The target is a DUF3833 domain-containing protein from Sphingomonas.

Target sequence: MRAAAAAAGVLLLNGCATSIQLPAAPGARFDPIAFFTGRSHGEGTLDTVSGSPVRVAVDSVGTRQGAMLVLDQTIRRGTKPPSVRRWTMRLVAPGRYTGTLTDAAGPVTGNVDGPRATIRYTMKNGMQVEQQLALQNDGRTLLNHLQVRRFGLRLATLTETIRKLD

Starting minibinder sequence: SKEAEDEFFRIIISLFSGLVRRYRTGGGEERAEAARMIRELIELIDAAHDDGFFSAALFDRLKRASDRLLRQ

All structures and binding effects described here are computed, and would need experiments to confirm them.

The first trial, F54T, replaces a binder loop phenylalanine that rests against target Val49. Taken on its own, the mutation is predicted to disfavor binding strongly. The variant cannot be placed reliably on the target, perhaps because threonine is too small and polar to cover the valine.

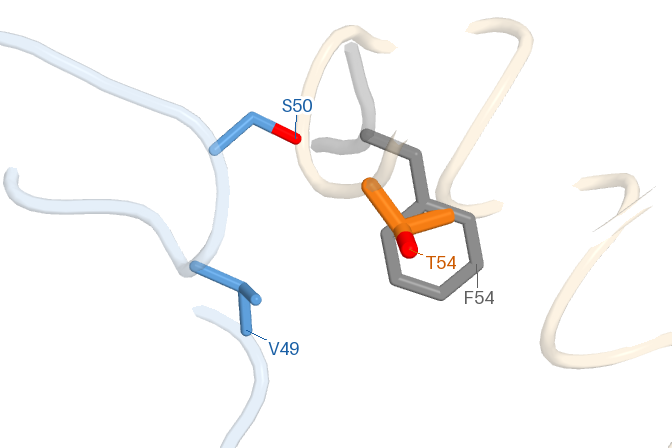
F54T overlaid on the starting pose near target Val49 and Ser50, with the old side chain gray, the new one orange and target residues blue. Dashes in these pictures mark polar contacts in a single prediction; the text counts only contacts that most of the models share.

The starting design remains the template, the best design so far, for F53Q. Binder Phe53 contacts target Thr48, Met127, Val148, Leu155 and Ala156, and its backbone hydrogen-bonds to target Ser50. The mutation greatly weakens the modelled interaction. No dependable pose emerges, which suggests that a flexible amide cannot replace the ring on this mostly nonpolar surface.

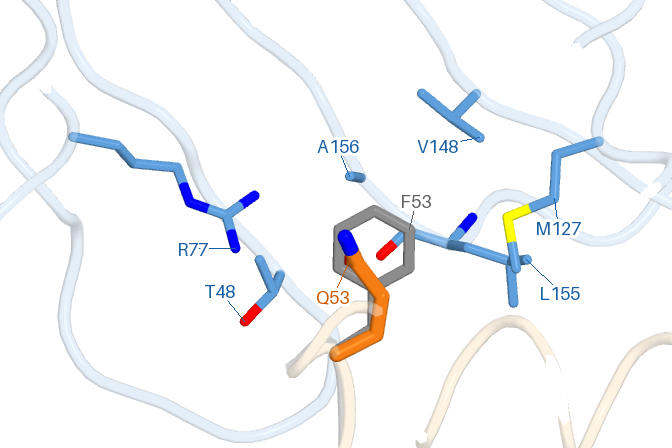
F53Q overlaid on the template's pose, with target Thr48, Met127, Val148, Leu155 and Ala156.

Trial 3, F54H, puts a different ring at the loop position that covers target Val49. The predicted outcome is a large loss of affinity. The binding geometry is unresolved, but histidine is smaller and more polar than phenylalanine, so aromatic character alone seems insufficient.

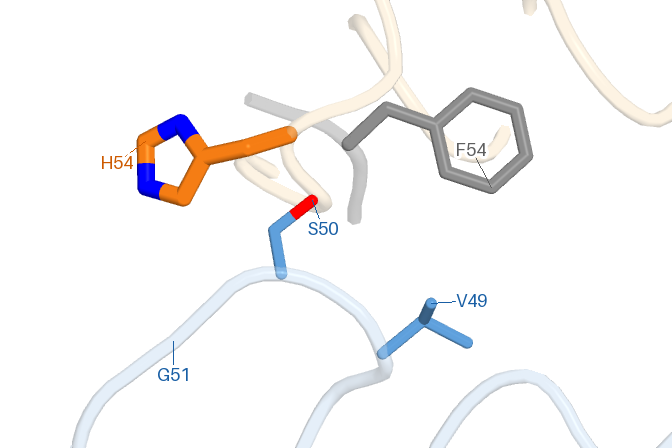
F54H overlaid on the template's pose, with target Val49, Ser50 and Gly51.

A48E/F53D changes both Ala48 in binder helix 2, which grazes target Met127 and Leu155, and the Phe53 ring that lies against those same residues. Together, the mutations appear to disfavor binding strongly in the prediction. No reliable complex results. Burying carboxylates beside nonpolar side chains is probably costly, although the two effects cannot be separated.

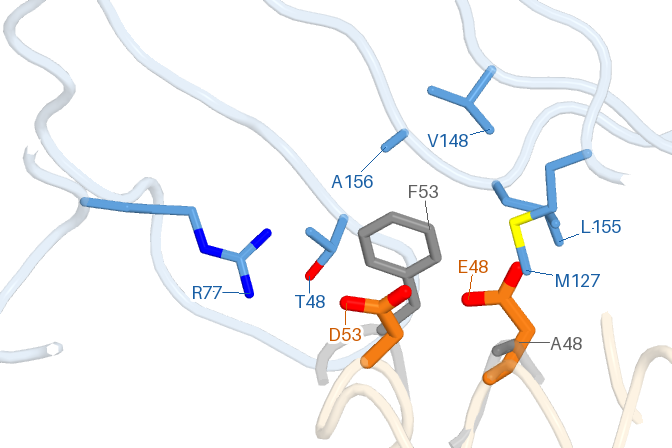
A48E/F53D overlaid on the template's pose, with target Thr48, Arg77, Met127 and Leu155.

In trial 5, L41Q alters a helix 2 leucine that leans on target Phe151. The computed interaction becomes much weaker. The binder's placement is uncertain, but since glutamine is close to leucine in size, lost hydrophobicity is the likely cause.

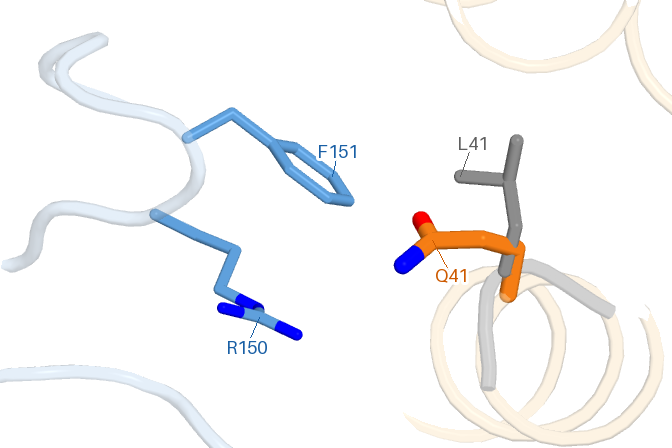
L41Q with target Arg150 and Phe151.

L44W/F54S enlarges binder Leu44, which meets target Met127, Arg150 and Phe151, and removes the loop ring over target Val49. The prediction for the pair is a large drop in affinity. There is no trustworthy pose to inspect. Tryptophan may crowd the interface, serine may leave the valine uncovered, or both.

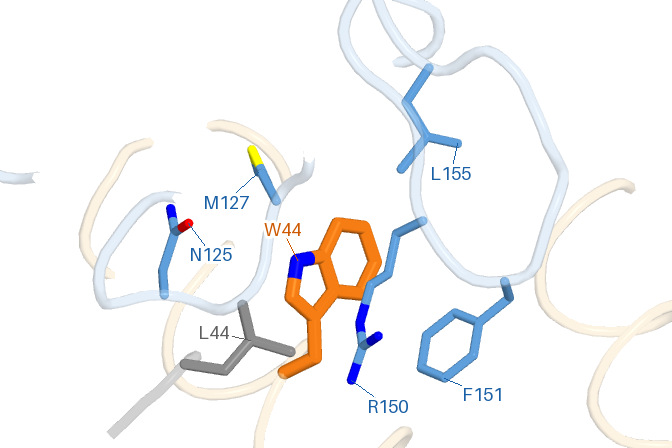
L44W with target Asn125, Met127, Arg150, Phe151 and Leu155.

Trial 7, F8Q, moves to binder helix 1, where Phe8 lies across target Val49, Leu153 and Leu155. By itself, the mutation is expected to disfavor binding. The new contacts cannot be assigned with confidence, but a polar amide is plausibly a poor partner for this aliphatic patch.

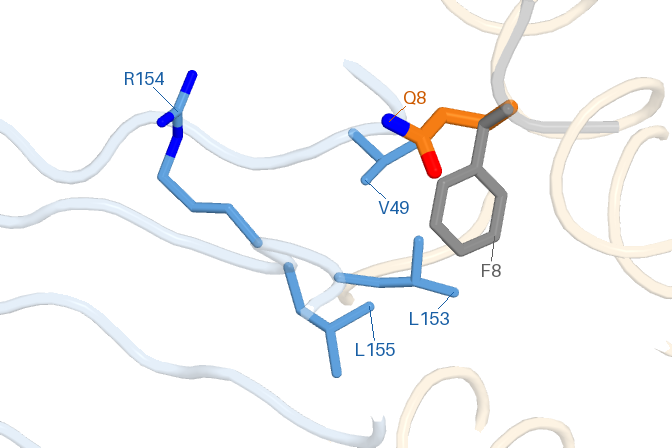
F8Q overlaid on the template's pose, with target Val49, Leu153, Arg154 and Leu155.

A4E/F53N changes binder Ala4, at the fringe of target Val49, along with Phe53 and its broad contact around target Met127 and Leu155. The combination weakens the predicted interaction. It yields no well-defined pose. Loss of the ring would fit the earlier trials at position 53, though the glutamate's share is unknown.

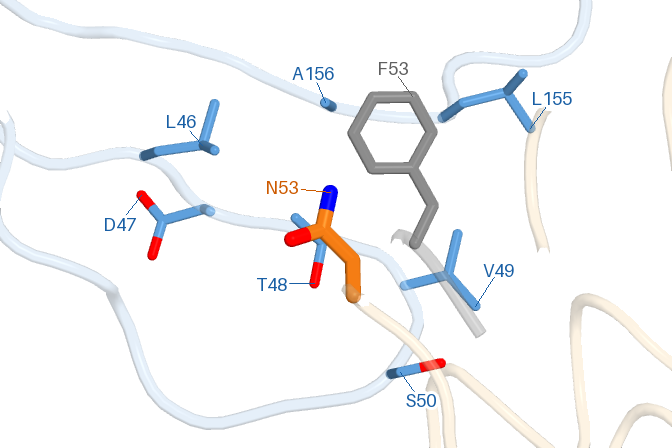
F53N overlaid on the template's pose, with target Leu46 through Ser50, Leu155 and Ala156.

Trial 9, I11E, puts a charge in place of a helix 1 isoleucine that only brushes target Leu153. The predicted outcome is a large gain of affinity, and the variant becomes the template. Glu11 is just as peripheral, but binder Leu15 and Met37 now reach target Phe151, and binder Phe54 reaches target Leu155. A polar residue at this edge may let the binder seat more closely, although its own contacts do not explain the gain.

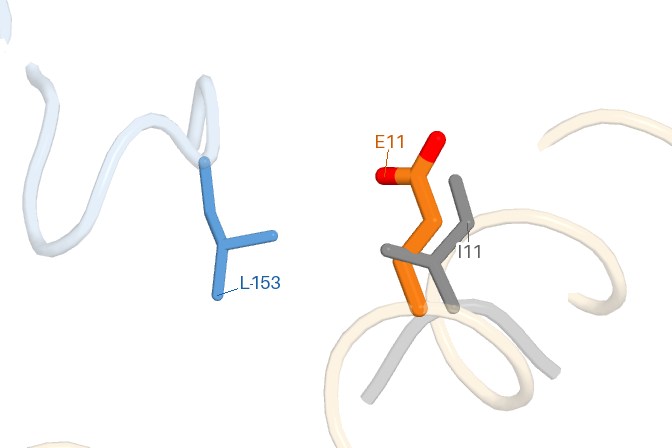
I11E with target Leu153.

On this template, F54S removes a ring that now spans target Val49 and Leu155. Taken alone, the mutation is computed to disfavor binding strongly. Serine makes only glancing contact with target Val49 and Ser50, and the binder shifts: its Leu15 and Met37 leave target Phe151, and its Leu44 leaves target Met127. Together with the threonine and histidine variants, this suggests that a large hydrophobic residue here steadies the wider interface.

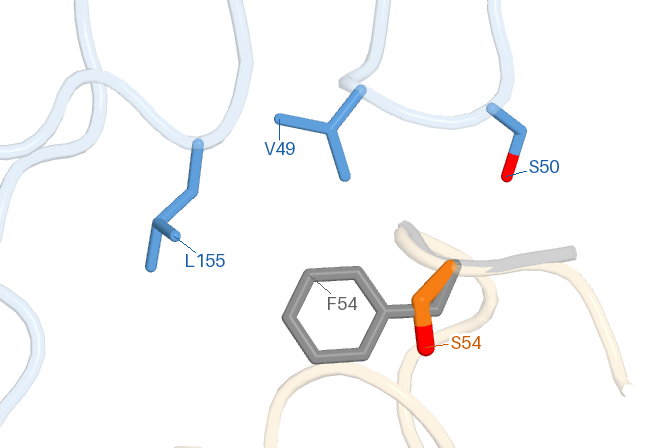
F54S with target Val49, Ser50 and Leu155.

Trial 11, I12F, enlarges a helix 1 residue that sits against target Leu153. It strengthens the modelled interaction and is carried forward with I11E. The new ring itself hardly meets Leu153. Instead, binder Leu15 picks up that contact, and binder Leu44 trades target Phe151 for Leu155, so the benefit may come indirectly through repacking.

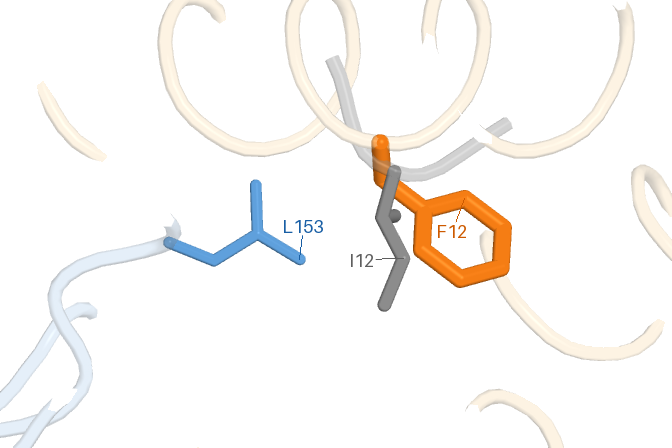
I12F with target Leu153.

F8M substitutes a flexible, nonpolar chain for the binder ring covering target Val49, Leu153 and Leu155. Predicted affinity is essentially unchanged, and the template keeps Phe8. Methionine holds target Val49 and Leu153 but gives up Leu155, while binder Leu15 and Leu44 lose their contacts with target Leu153 and Leu155, respectively. Set against F8Q, this implies that hydrophobicity matters more here than aromaticity.

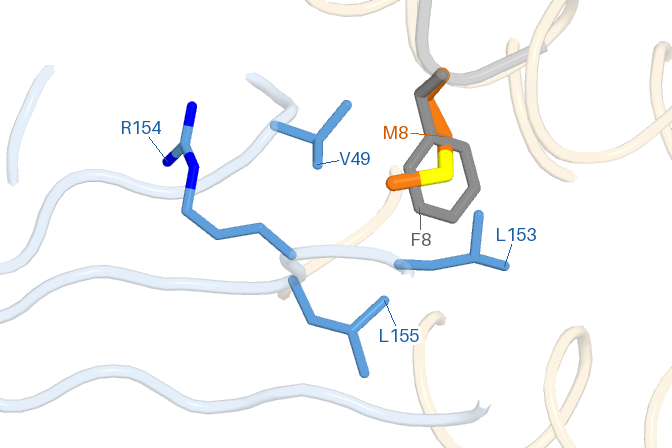
F8M with target Val49, Leu153, Arg154 and Leu155.

Trial 13 is L15V/D51E. Binder Leu15 contacts target Phe151 and Leu153, while Asp51 in binder helix 2 has a backbone hydrogen bond with target Arg77. Taken together, the mutations are predicted to favor binding, and both enter the template. Glu51 keeps the hydrogen bond and adds a salt bridge to Arg77, whereas the shorter Val15 largely withdraws from the target. Glutamate's longer reach is a plausible explanation, but neither mutation is tested alone.

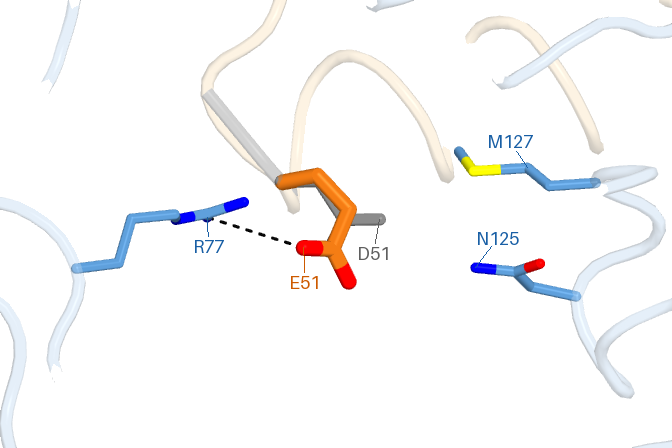
D51E with target Arg77, Asn125 and Met127.

L58K changes a leucine in binder helix 3 that, in the current template, rests on target Val49. The mutation sharply weakens the computed interaction. Lysine lies against target Ser50 instead, and that serine loses its hydrogen bonds to binder Glu5 and the Phe53 backbone. A charge in the nonpolar surroundings of Val49 probably disturbs the fit of this target loop.

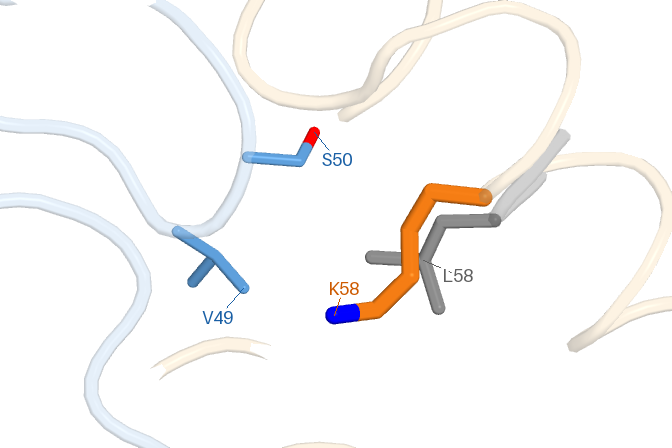
L58K with target Val49 and Ser50.

Trial 15, F8E, places an acid where the binder's ring meets target Val49, Leu153 and Leu155. The expected result is a loss of affinity. Glu8 keeps only Val49, and the hydrogen bond from binder Glu5 to target Ser50 disappears. As with glutamine, a polar side chain seems ill suited to the target's leucines.

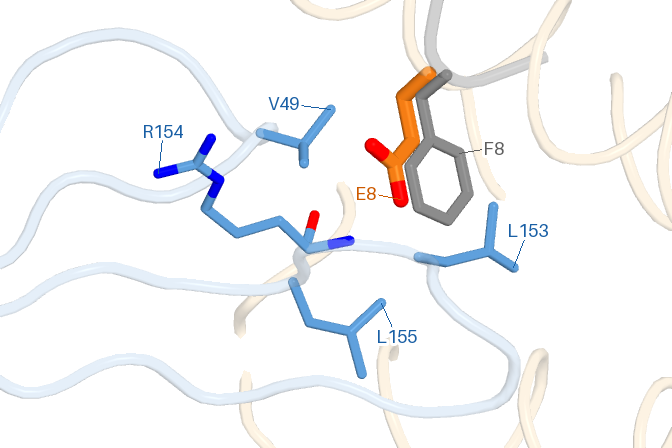
F8E with target Val49, Leu153, Arg154 and Leu155.

A47F/A48L adds bulk to binder helix 2, where Ala47 abuts target Asn125 and Ala48 skims target Met127 and Leu155. Jointly, the mutations are predicted to disfavor binding strongly. Phe47 reaches target Met127 and Leu48 reaches target Leu155, but binder Phe53 and Phe54 lose those respective contacts. Binder Leu44 regains target Phe151, while binder Glu5 loses its hydrogen bond to target Ser50. One or both larger side chains may be displacing the loop's rings.

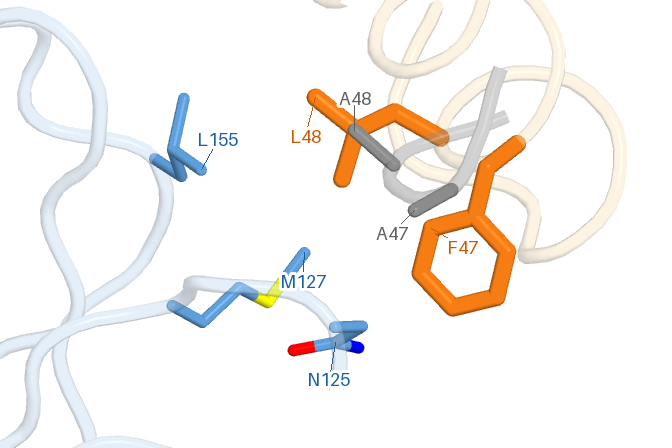
A47F/A48L with target Asn125, Met127 and Leu155.

Trial 17, F53Y, adds a hydroxyl to the binder ring seated on target Thr48, Met127, Leu155 and Ala156. It leaves the modelled interaction about where it was, and the template retains Phe53. Tyrosine preserves the same packing and the backbone hydrogen bond with target Ser50, so the site apparently accepts the hydroxyl without profiting from it.

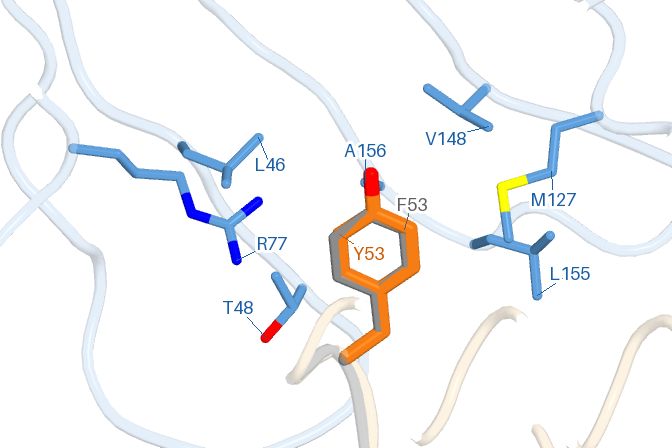
F53Y with target Thr48, Arg77, Met127, Leu155 and Ala156.

F53N, this time alone, puts a short amide in place of that ring on target Thr48, Met127, Leu155 and Ala156. The predicted outcome is a large loss of affinity. Asparagine retains only target Thr48 and the backbone bond with target Ser50. Binder Glu51 also loses its links to target Arg77, and binder Phe54 parts from target Leu155. Backbone pairing thus seems insufficient without a ring to fill the site and support its neighbors.

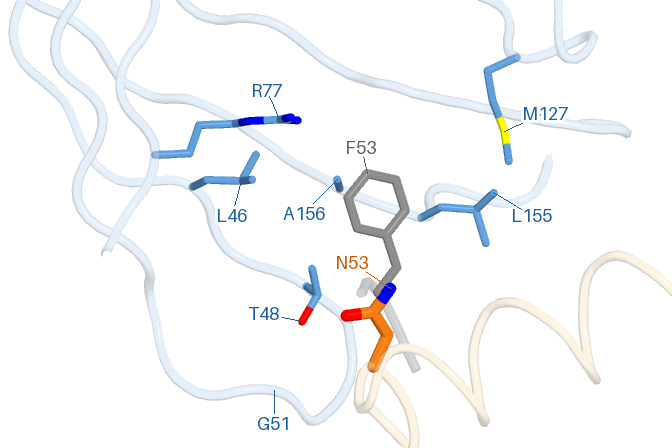
F53N with target Thr48, Arg77, Met127, Leu155 and Ala156.

The best design overall is the template from trial 13, carrying I11E/I12F/L15V/D51E. It is predicted to bind far better than the starting design, and its interface is modelled with confidence.

Final sequence: SKEAEDEFFREFISVFSGLVRRYRTGGGEERAEAARMIRELIELIDAAHDEGFFSAALFDRLKRASDRLLRQ

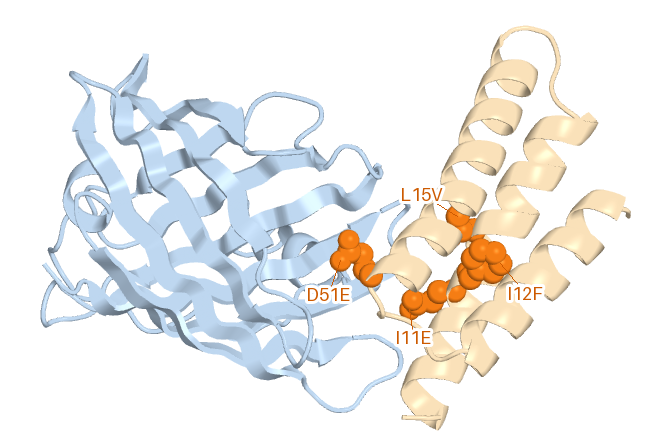
The final complex, with the target pale blue, the binder pale orange and the side chains of I11E/I12F/L15V/D51E as orange spheres.

The predictions favor a binder that covers the target's nonpolar surface at Val49, Met127, Phe151, Leu153 and Leu155. The binder loop is central: position 53 calls for phenylalanine or tyrosine, with its backbone paired to target Ser50, and position 54 does best with phenylalanine among the residues tried. Binder position 8 needs a sizeable hydrophobic side chain, either phenylalanine or methionine. Leucine suits positions 41 and 58, against target Phe151 and Val49, respectively.

Charge is favored at the margins, most clearly glutamate at binder position 11, and phenylalanine next to it at position 12 seems to help indirectly. The best design also pairs binder Glu40 with target Arg150 and binder Glu51 with target Arg77, although the former is never varied and the latter is tested only alongside Val15. The predictions argue against small polar or charged replacements at binder positions 8, 41, 53, 54 and 58, against histidine at 54, and against enlarging Ala47 and Ala48 together, which adds contacts at the expense of those made by the loop.